Target, a Pseudomonas chemotaxis protein or one domain of it: MKVSLSVAGLARSNESEKNSDIGESDLSATIRQLLKLIRELKAQLAEKMAELQALMAQQGLDAETRQMRAQALQTEVGSLSGALSSANAQLVKVIREEGLSAEQSASIASLM

Starting nanobody, numbered sequentially along its chain: EVQLVESGGGLVQAGGSLRLSCVASGITFSGMAMAWYRQPPGNERDWVATIPGTYTDYADSVKGRFTVSRDNAKNTLYLQMNSLEPEDTATYYCWDILNNIWGQGTLVTVSS

Backbone model:
Amino acid sequence: MKVSLSVAGLARSNESEKNSDIGESDLSATIRQLLKLIRELKAQLAEKMAELQALMAQQGLDAETRQMRAQALQTEVGSLSGALSSANAQLVKVIREEGLSAEQSASIASLM
Amino acid sequence: EVQLVESGGGLVQAGGSLRLSCVASGITFSGMAMAWYRQPPGNERDWVATIPGTYTDYADSVKGRFTVSRDNAKNTLYLQMNSLEPEDTATYYCWDILNNIWGQGTLVTVSS
Repeated sequence: MKVSLSVAGLARSNESEKNSDIGESDLSATIRQLLKLIRELKAQLAEKMAELQALMAQQGLDAETRQMRAQALQTEVGSLSGALSSANAQLVKVIREEGLSAEQSASIASLM
Repeated sequence: EVQLVESGGGLVQAGGSLRLSCVASGITFSGMAMAWYRQPPGNERDWVATIPGTYTDYADSVKGRFTVSRDNAKNTLYLQMNSLEPEDTATYYCWDILNNIWGQGTLVTVSS
């Protein structure tokens, strides 16, 4: 067979393993899904911030090309930062709606 | 105004298949995090599947039988349901997690 596993397929397998602590928690499915989303957004934000840092350090790139690529990356960073803020707000709202204790909320923070 | 509208529900025999659609209107999908939930008769809403950015996650009871996908050009989220069982009978809802918008639901009845 000449078809190999894609990077996306490997990422899906690894993602299930990364979130096993969340999946095995006694938290509601809604909170578990919000925690997984927050982790994904944090990872994507970190990746885009690293790409921006690497772009600013790249030698031999003309200023116009650097500016254009930096603007695109900055737009992605802003979008991801906004999404992360919204996901955190949703998590707080669901925690309050479910009436979780301070101890349960601290447990959630350890999973973030 | 953002609205989500589910469709594709109906009566189906056990072992059958259905494909549900969730169409967003008024605003382009955030595209970042959507979910399917279901509410069996007389019960609370249960999580079915989530499709955040780079991965998809499923409740254990539907893994291998249900597949969520999206078509961002059409602002549509899909749920392909195969090998349906009577326990899958429920009203199915889509949720735009970051905007906290729910659809009105589509009824799926699986007869034995």

The site is helical, spanning target residues Ala29 to Gln44 and Glu76 to Glu97. The binder's framework and CDR2 meet the first stretch, and its CDR3 reaches the second. All structures and effects on binding here are computed by modelling, not measured. Each mutant is compared with the template, the best design so far.

## Mutant 1

Do Tyr55 to His and Leu98 to Thr weaken the binder's hold?

Prediction: Yes, greatly. No reliable pose emerges. In the template, Tyr55 in CDR2 rests against target Glu40, and Leu98 in CDR3 covers target Ala83, Ser86 and Ala87. Smaller, more polar replacements may cover these surfaces poorly.

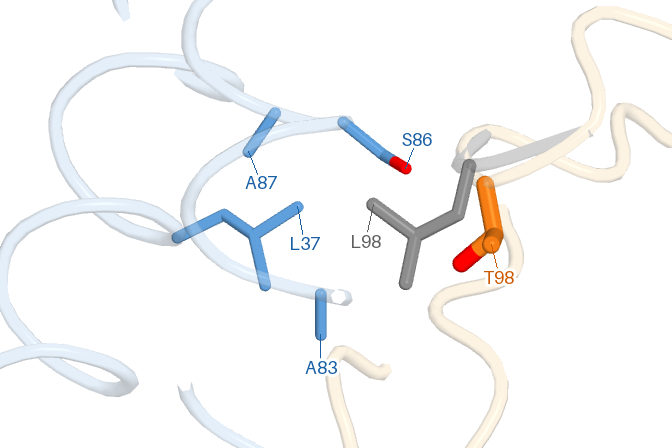
Leu98 to Thr overlaid on the template's pose, with the old side chain gray, the new orange, and target Leu37, Ala83, Ser86 and Ala87 blue. Only one of the repeated predictions is pictured each time, with dashes for its possible hydrogen bonds; some don't hold up in repeat predictions, and the text doesn't count them.

## Mutant 2

Is Ala33 to Ser with Thr54 to Asp and Tyr55 to Glu affinity-enhancing, affinity-reducing or neutral?

Prediction: Strongly affinity-reducing, with no dependable pose. Ala33 in CDR1 normally touches target Leu37. Positions 54 and 55 lie by target Glu40, which could repel both new acids.

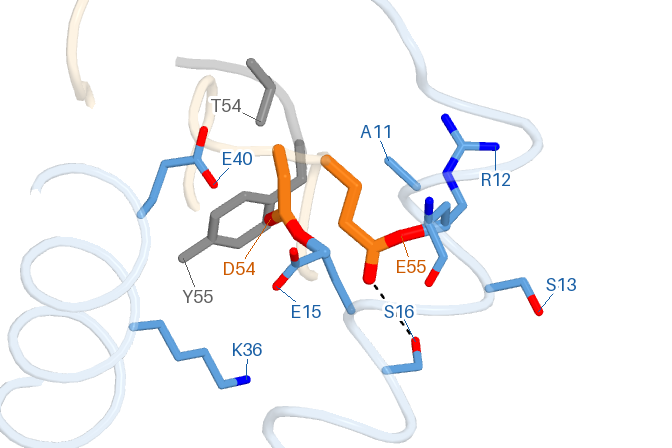
Thr54 to Asp and Tyr55 to Glu, with target residues including Lys36 and Glu40.

## Mutant 3

What happens to binding with Gly53 to Arg and Asn100 to Asp?

Prediction: It likely rises. Gly53 in CDR2 has no lasting contact, whereas Arg53 hydrogen-bonds to target Gln44. In CDR3, Asp100 keeps asparagine's contact with target Gln90, adds a hydrogen bond to it, and forms a salt bridge with target Lys93. Either substitution may contribute, and both enter the template.

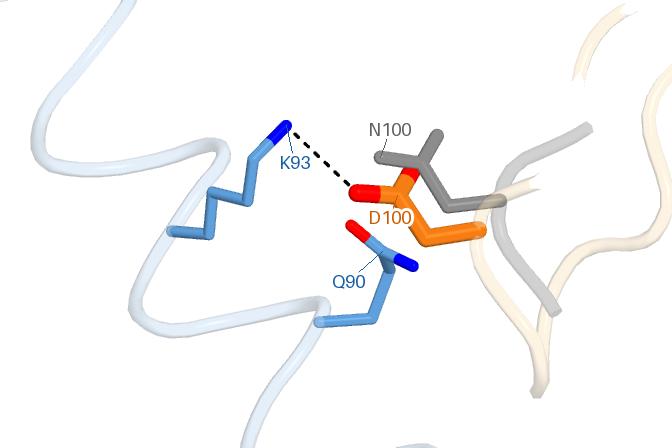
Asn100 to Asp, with target Gln90 and Lys93.

## Mutant 4

Are Thr28 to Asn and Asp57 to Leu worth making?

Prediction: Probably not; binding falls steeply, and the pose is uncertain. Thr28 in CDR1 has no steady partner. Asp57 in CDR2 hydrogen-bonds to target Gln33 and pairs with target Lys36, and leucine can do neither.

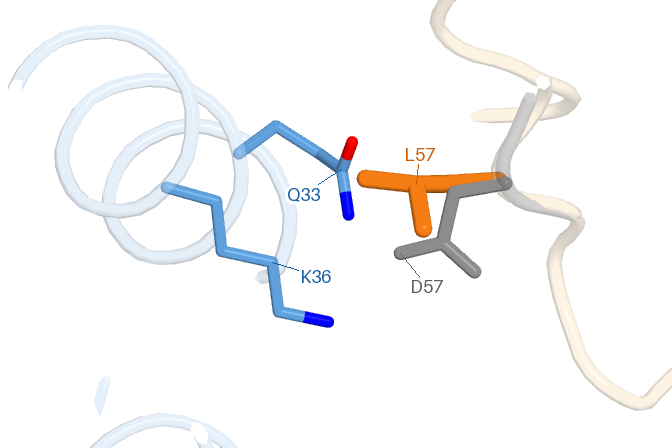
Asp57 to Leu overlaid on the template's pose, with target Gln33 and Lys36.

## Mutant 5

Would you expect Thr54 to Ser and Asp57 to Ser to destabilise the complex?

Prediction: Yes, severely. Ser54 keeps one hydrogen bond to target Glu40 but loses threonine's backbone bond and packing. Ser57 only grazes target Gln33, and the salt bridge disappears. Hydroxyls alone seem insufficient to replace these contacts.

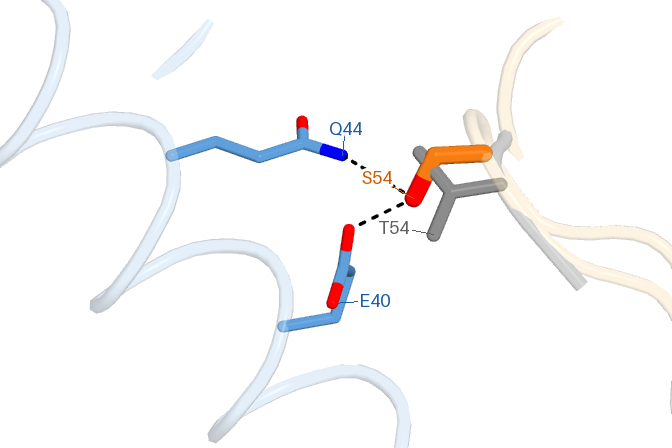
Thr54 to Ser, with target Glu40 and Gln44.

## Mutant 6

With Asp57 to Glu and Asp100 to Val, does the binder hold on as well?

Prediction: No, far less well, and it finds no convincing pose. Glutamate keeps the charge but is longer, while valine cannot pair with target Lys93. Both salt bridges may suffer.

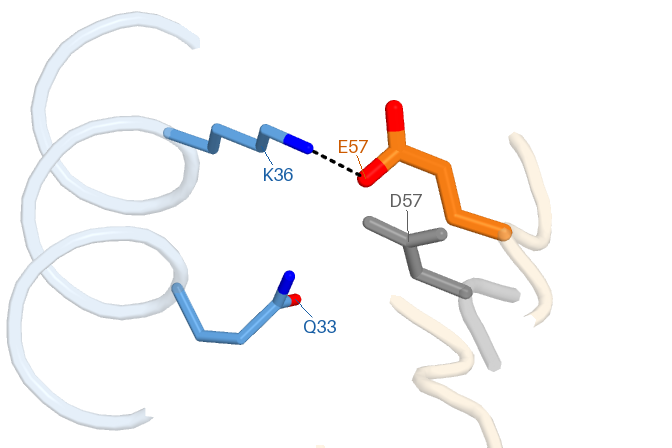
Asp57 to Glu, with target Gln33 and Lys36.

## Mutant 7

Do Ala33 to Leu and Tyr55 to Leu loosen the hold?

Prediction: Yes, sharply. The model cannot place this mutant reliably. Leu33 may crowd target Leu37, and Leu55 lacks the flat ring that lies against target Glu40.

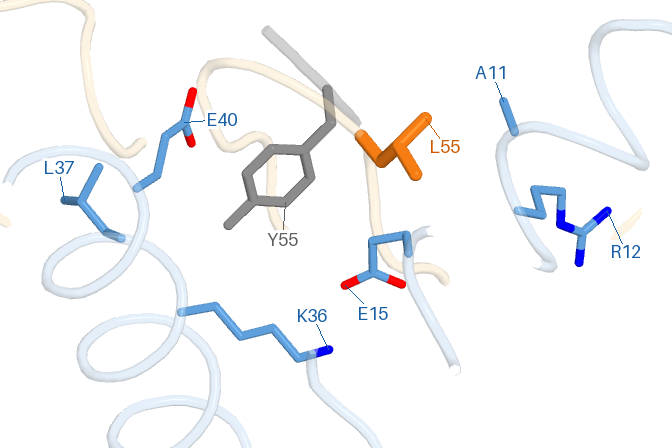
Tyr55 to Leu, with target residues including Lys36, Leu37 and Glu40.

## Mutant 8

How would you categorise the effect on affinity of Pro52 to Tyr with Trp95 to Arg?

Prediction: Affinity-reducing. Pro52 in CDR2 only brushes the target, whereas Tyr52 nestles against its Leu37, Leu41 and Leu80. In CDR3, Arg95 trades tryptophan's packing against target Thr30 and Gln90 for a hydrogen bond to Gln90. The pose shifts, and binder Tyr37 and Trp47 lose contacts with target Thr30 and Ala29. These losses apparently outweigh the gains.

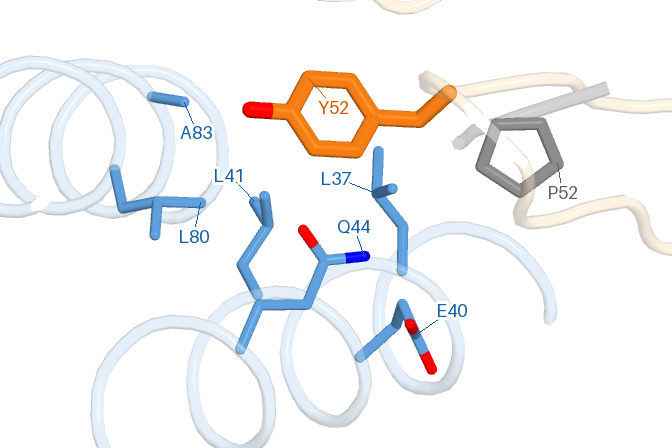
Pro52 to Tyr, with target residues including Leu37, Leu41 and Leu80.

## Mutant 9

What becomes of binding with Ala33 to Arg and Leu98 to Met?

Prediction: It likely drops a long way. Met98 keeps leucine's contacts and adds target Leu37. Arg33 reaches target Gln44, but binder Arg53 loses that partner, and binder Thr54 and Tyr55 lose contacts with target Glu40. The long arginine may displace CDR2.

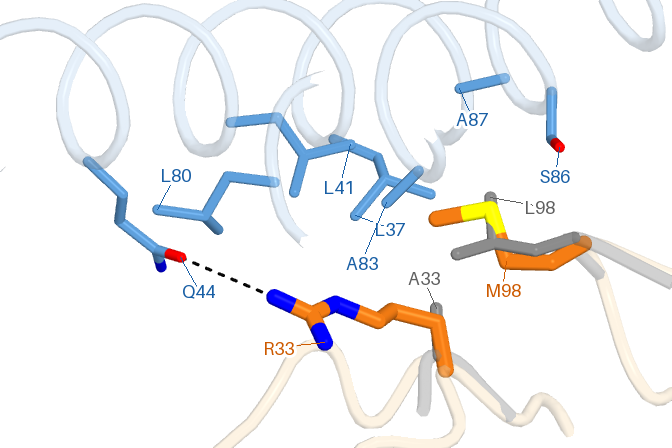
Leu98 to Met and Ala33 to Arg, with target residues including Leu37, Gln44 and Ala83.

## Mutant 10

Is Arg53 to Lys with Asp100 to Ile worth trying?

Prediction: Probably not; a large loss is expected, with no trustworthy pose. Lysine stays positive but may miss arginine's hydrogen bond to target Gln44. Isoleucine offers no charge to target Lys93.

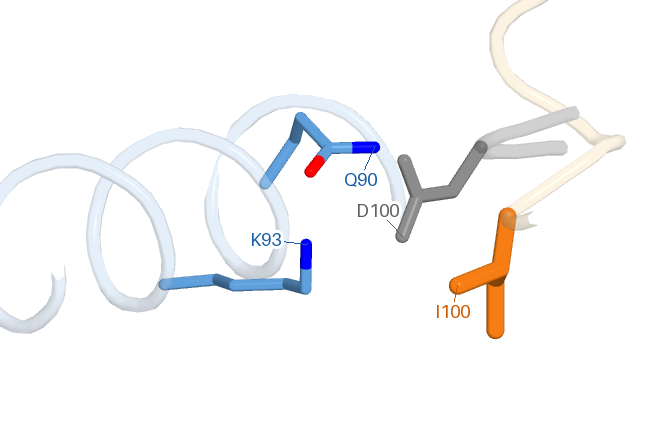
Asp100 to Ile overlaid on the template's pose, with target Gln90 and Lys93.

## Mutant 11

Should Tyr55 to Phe and Leu98 to Phe destabilise the complex?

Prediction: Yes, markedly. Phe55 still lies against target Glu40, despite lacking the hydroxyl. Phe98 keeps target Ala83 and Ser86 while exchanging Ala87 for Leu37. These modest contact changes do not explain so large a loss.

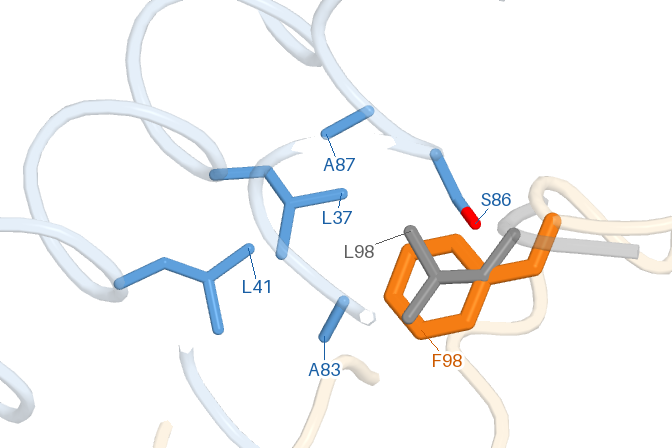
Leu98 to Phe, with target Leu37, Leu41, Ala83, Ser86 and Ala87.

## Mutant 12

Does the binder hold on as well with Thr28 to Asn, Pro52 to Tyr and Asn99 to Ser?

Prediction: Yes, and better. Positions 28 and 99 make no lasting contact before or after. Tyr52 again meets target Leu37, Leu41 and Leu80, and binder Arg53 pairs with target Glu76, although binder Thr54, Asp57 and Asp100 lose hydrogen bonds. Covering the hydrophobic leucines is the plausible benefit, which points to Arg95 as the trouble in mutant 8. All three substitutions join the template.

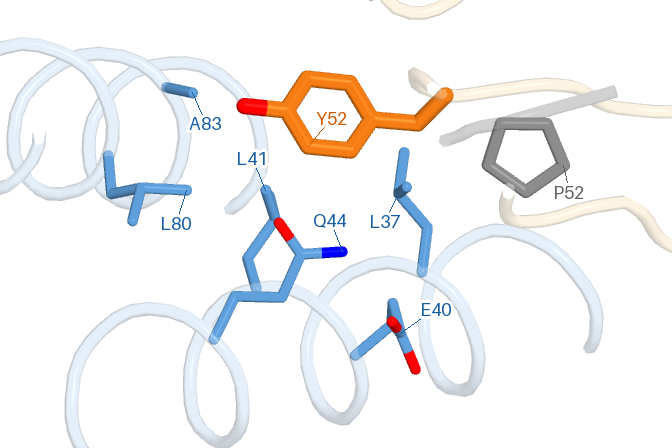
Pro52 to Tyr, with target residues including Leu37, Leu41, Leu80 and Ala83.

## Mutant 13

Do Asp57 to Glu, Trp95 to Asn and Asp100 to Asn reduce the hold?

Prediction: Yes, drastically. Glu57 leaves target Lys36 for a hydrogen bond to target Asn19. Asn95 loses tryptophan's contact with target Gln90, and neutral Asn100 gives up target Lys93. Both salt bridges and a large ring vanish together, so the blame cannot be divided.

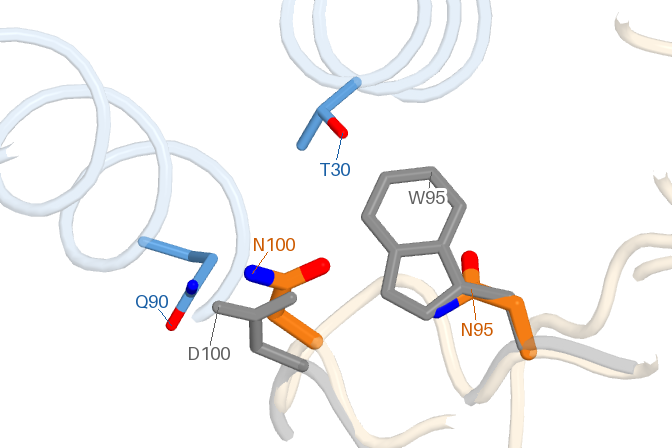
Asp100 to Asn and Trp95 to Asn, with the template overlaid on the new pose, by target Thr30 and Gln90.

## Mutant 14

Is Leu98 to Lys with Asp100 to Pro enhancing, reducing or neutral for affinity?

Prediction: Strongly affinity-reducing. Lys98 merely skims target Ser86, probably because charge suits the alanine-rich patch poorly. Pro100 loses the salt bridge to target Lys93, and the binder's framework contacts also thin out.

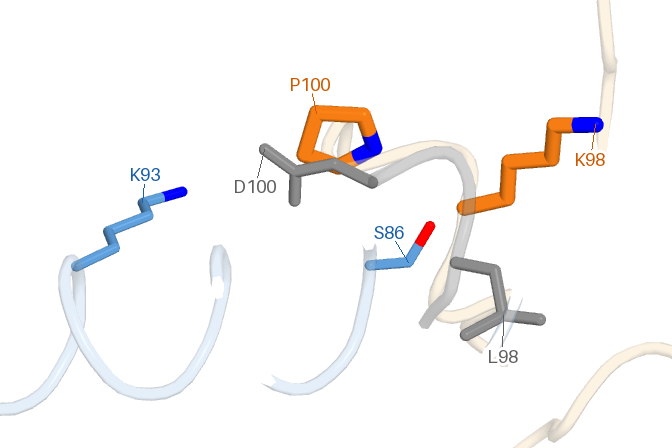
Leu98 to Lys and Asp100 to Pro, with the template overlaid on the new pose, by target Ser86 and Lys93.

## Mutant 15

How does binding respond to Ala33 to Phe and Asp57 to Glu?

Prediction: It likely falls heavily. Glu57 preserves the salt bridge to target Lys36. Phe33 presses against target Leu37 and Leu41, but binder Tyr52 loses Leu37, and binder Trp95 loses target Gln90. The rings at 33 and 52 may compete for one patch.

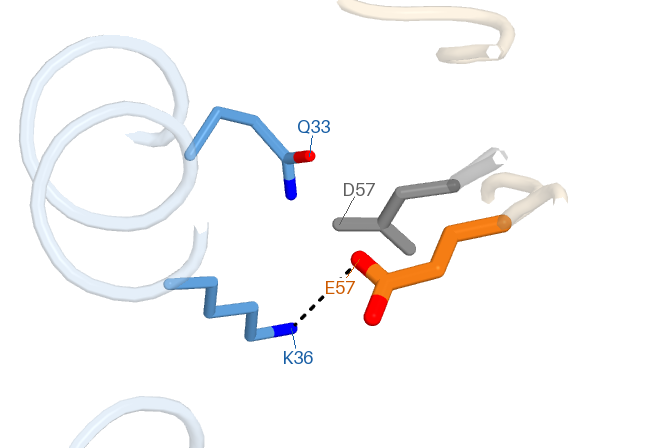
Asp57 to Glu, with target Gln33 and Lys36.

## Mutant 16

Are Met32 to Ser and Leu98 to Phe worth making?

Prediction: Probably, yes; binding improves. Position 32 in CDR1 has no steady target contact either way. Phe98 covers target Ala83, Ser86 and Ala87 as leucine does, while binder Tyr52 gains target Ala83 and binder Ile97 moves from target Leu37 to Leu34. Phe98 also appears in mutant 11, so its value may depend on context, such as Tyr52 or Tyr55, or the gain may come from Ser32. Both substitutions are kept.

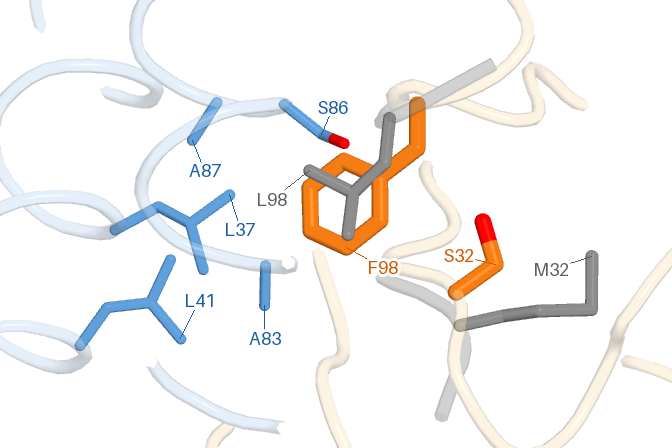
Leu98 to Phe and Met32 to Ser, with target Leu37, Leu41, Ala83, Ser86 and Ala87.

## What the target wants

Mutant 16 is the best design, predicted to bind far better than the start: EVQLVESGGGLVQAGGSLRLSCVASGINFSGSAMAWYRQPPGNERDWVATIYRTYTDYADSVKGRFTVSRDNAKNTLYLQMNSLEPEDTATYYCWDIFSDIWGQGTLVTVSS

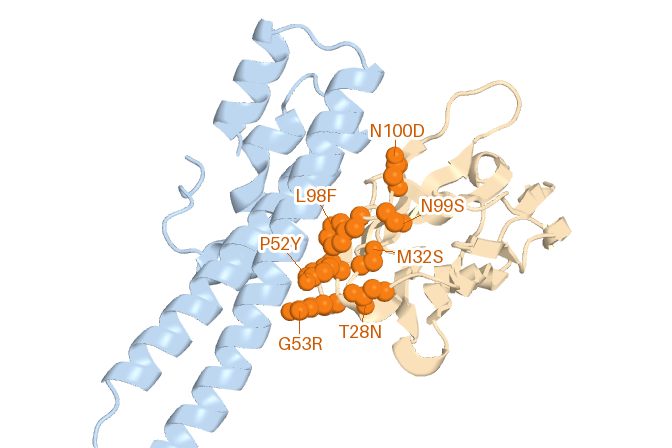
The final complex, with the target pale blue, the binder pale orange and the changed side chains as orange spheres.

The predictions favor a hydrophobic centre flanked by matched charges. At the centre, binder Tyr52 covers target Leu37, Leu41 and Leu80, and Phe98 or Leu98 covers target Ala83, Ser86 and Ala87. Around it, binder Arg53 pairs with target Glu76, Asp57 with target Lys36, and Asp100 with target Lys93.

They also favor keeping binder Tyr55 against target Glu40, Trp95 and Ile97 against target Gln90, and framework Tyr37, Trp47 and neighbouring Thr50 against target Ala29, Thr30 and Gln33.

Avoid bulk at binder position 33, acids beside target Glu40, polar side chains at 98, and replacing Tyr55, Trp95 or either paired aspartate. Since every mutant combines substitutions, these preferences are inferred from groups of changes.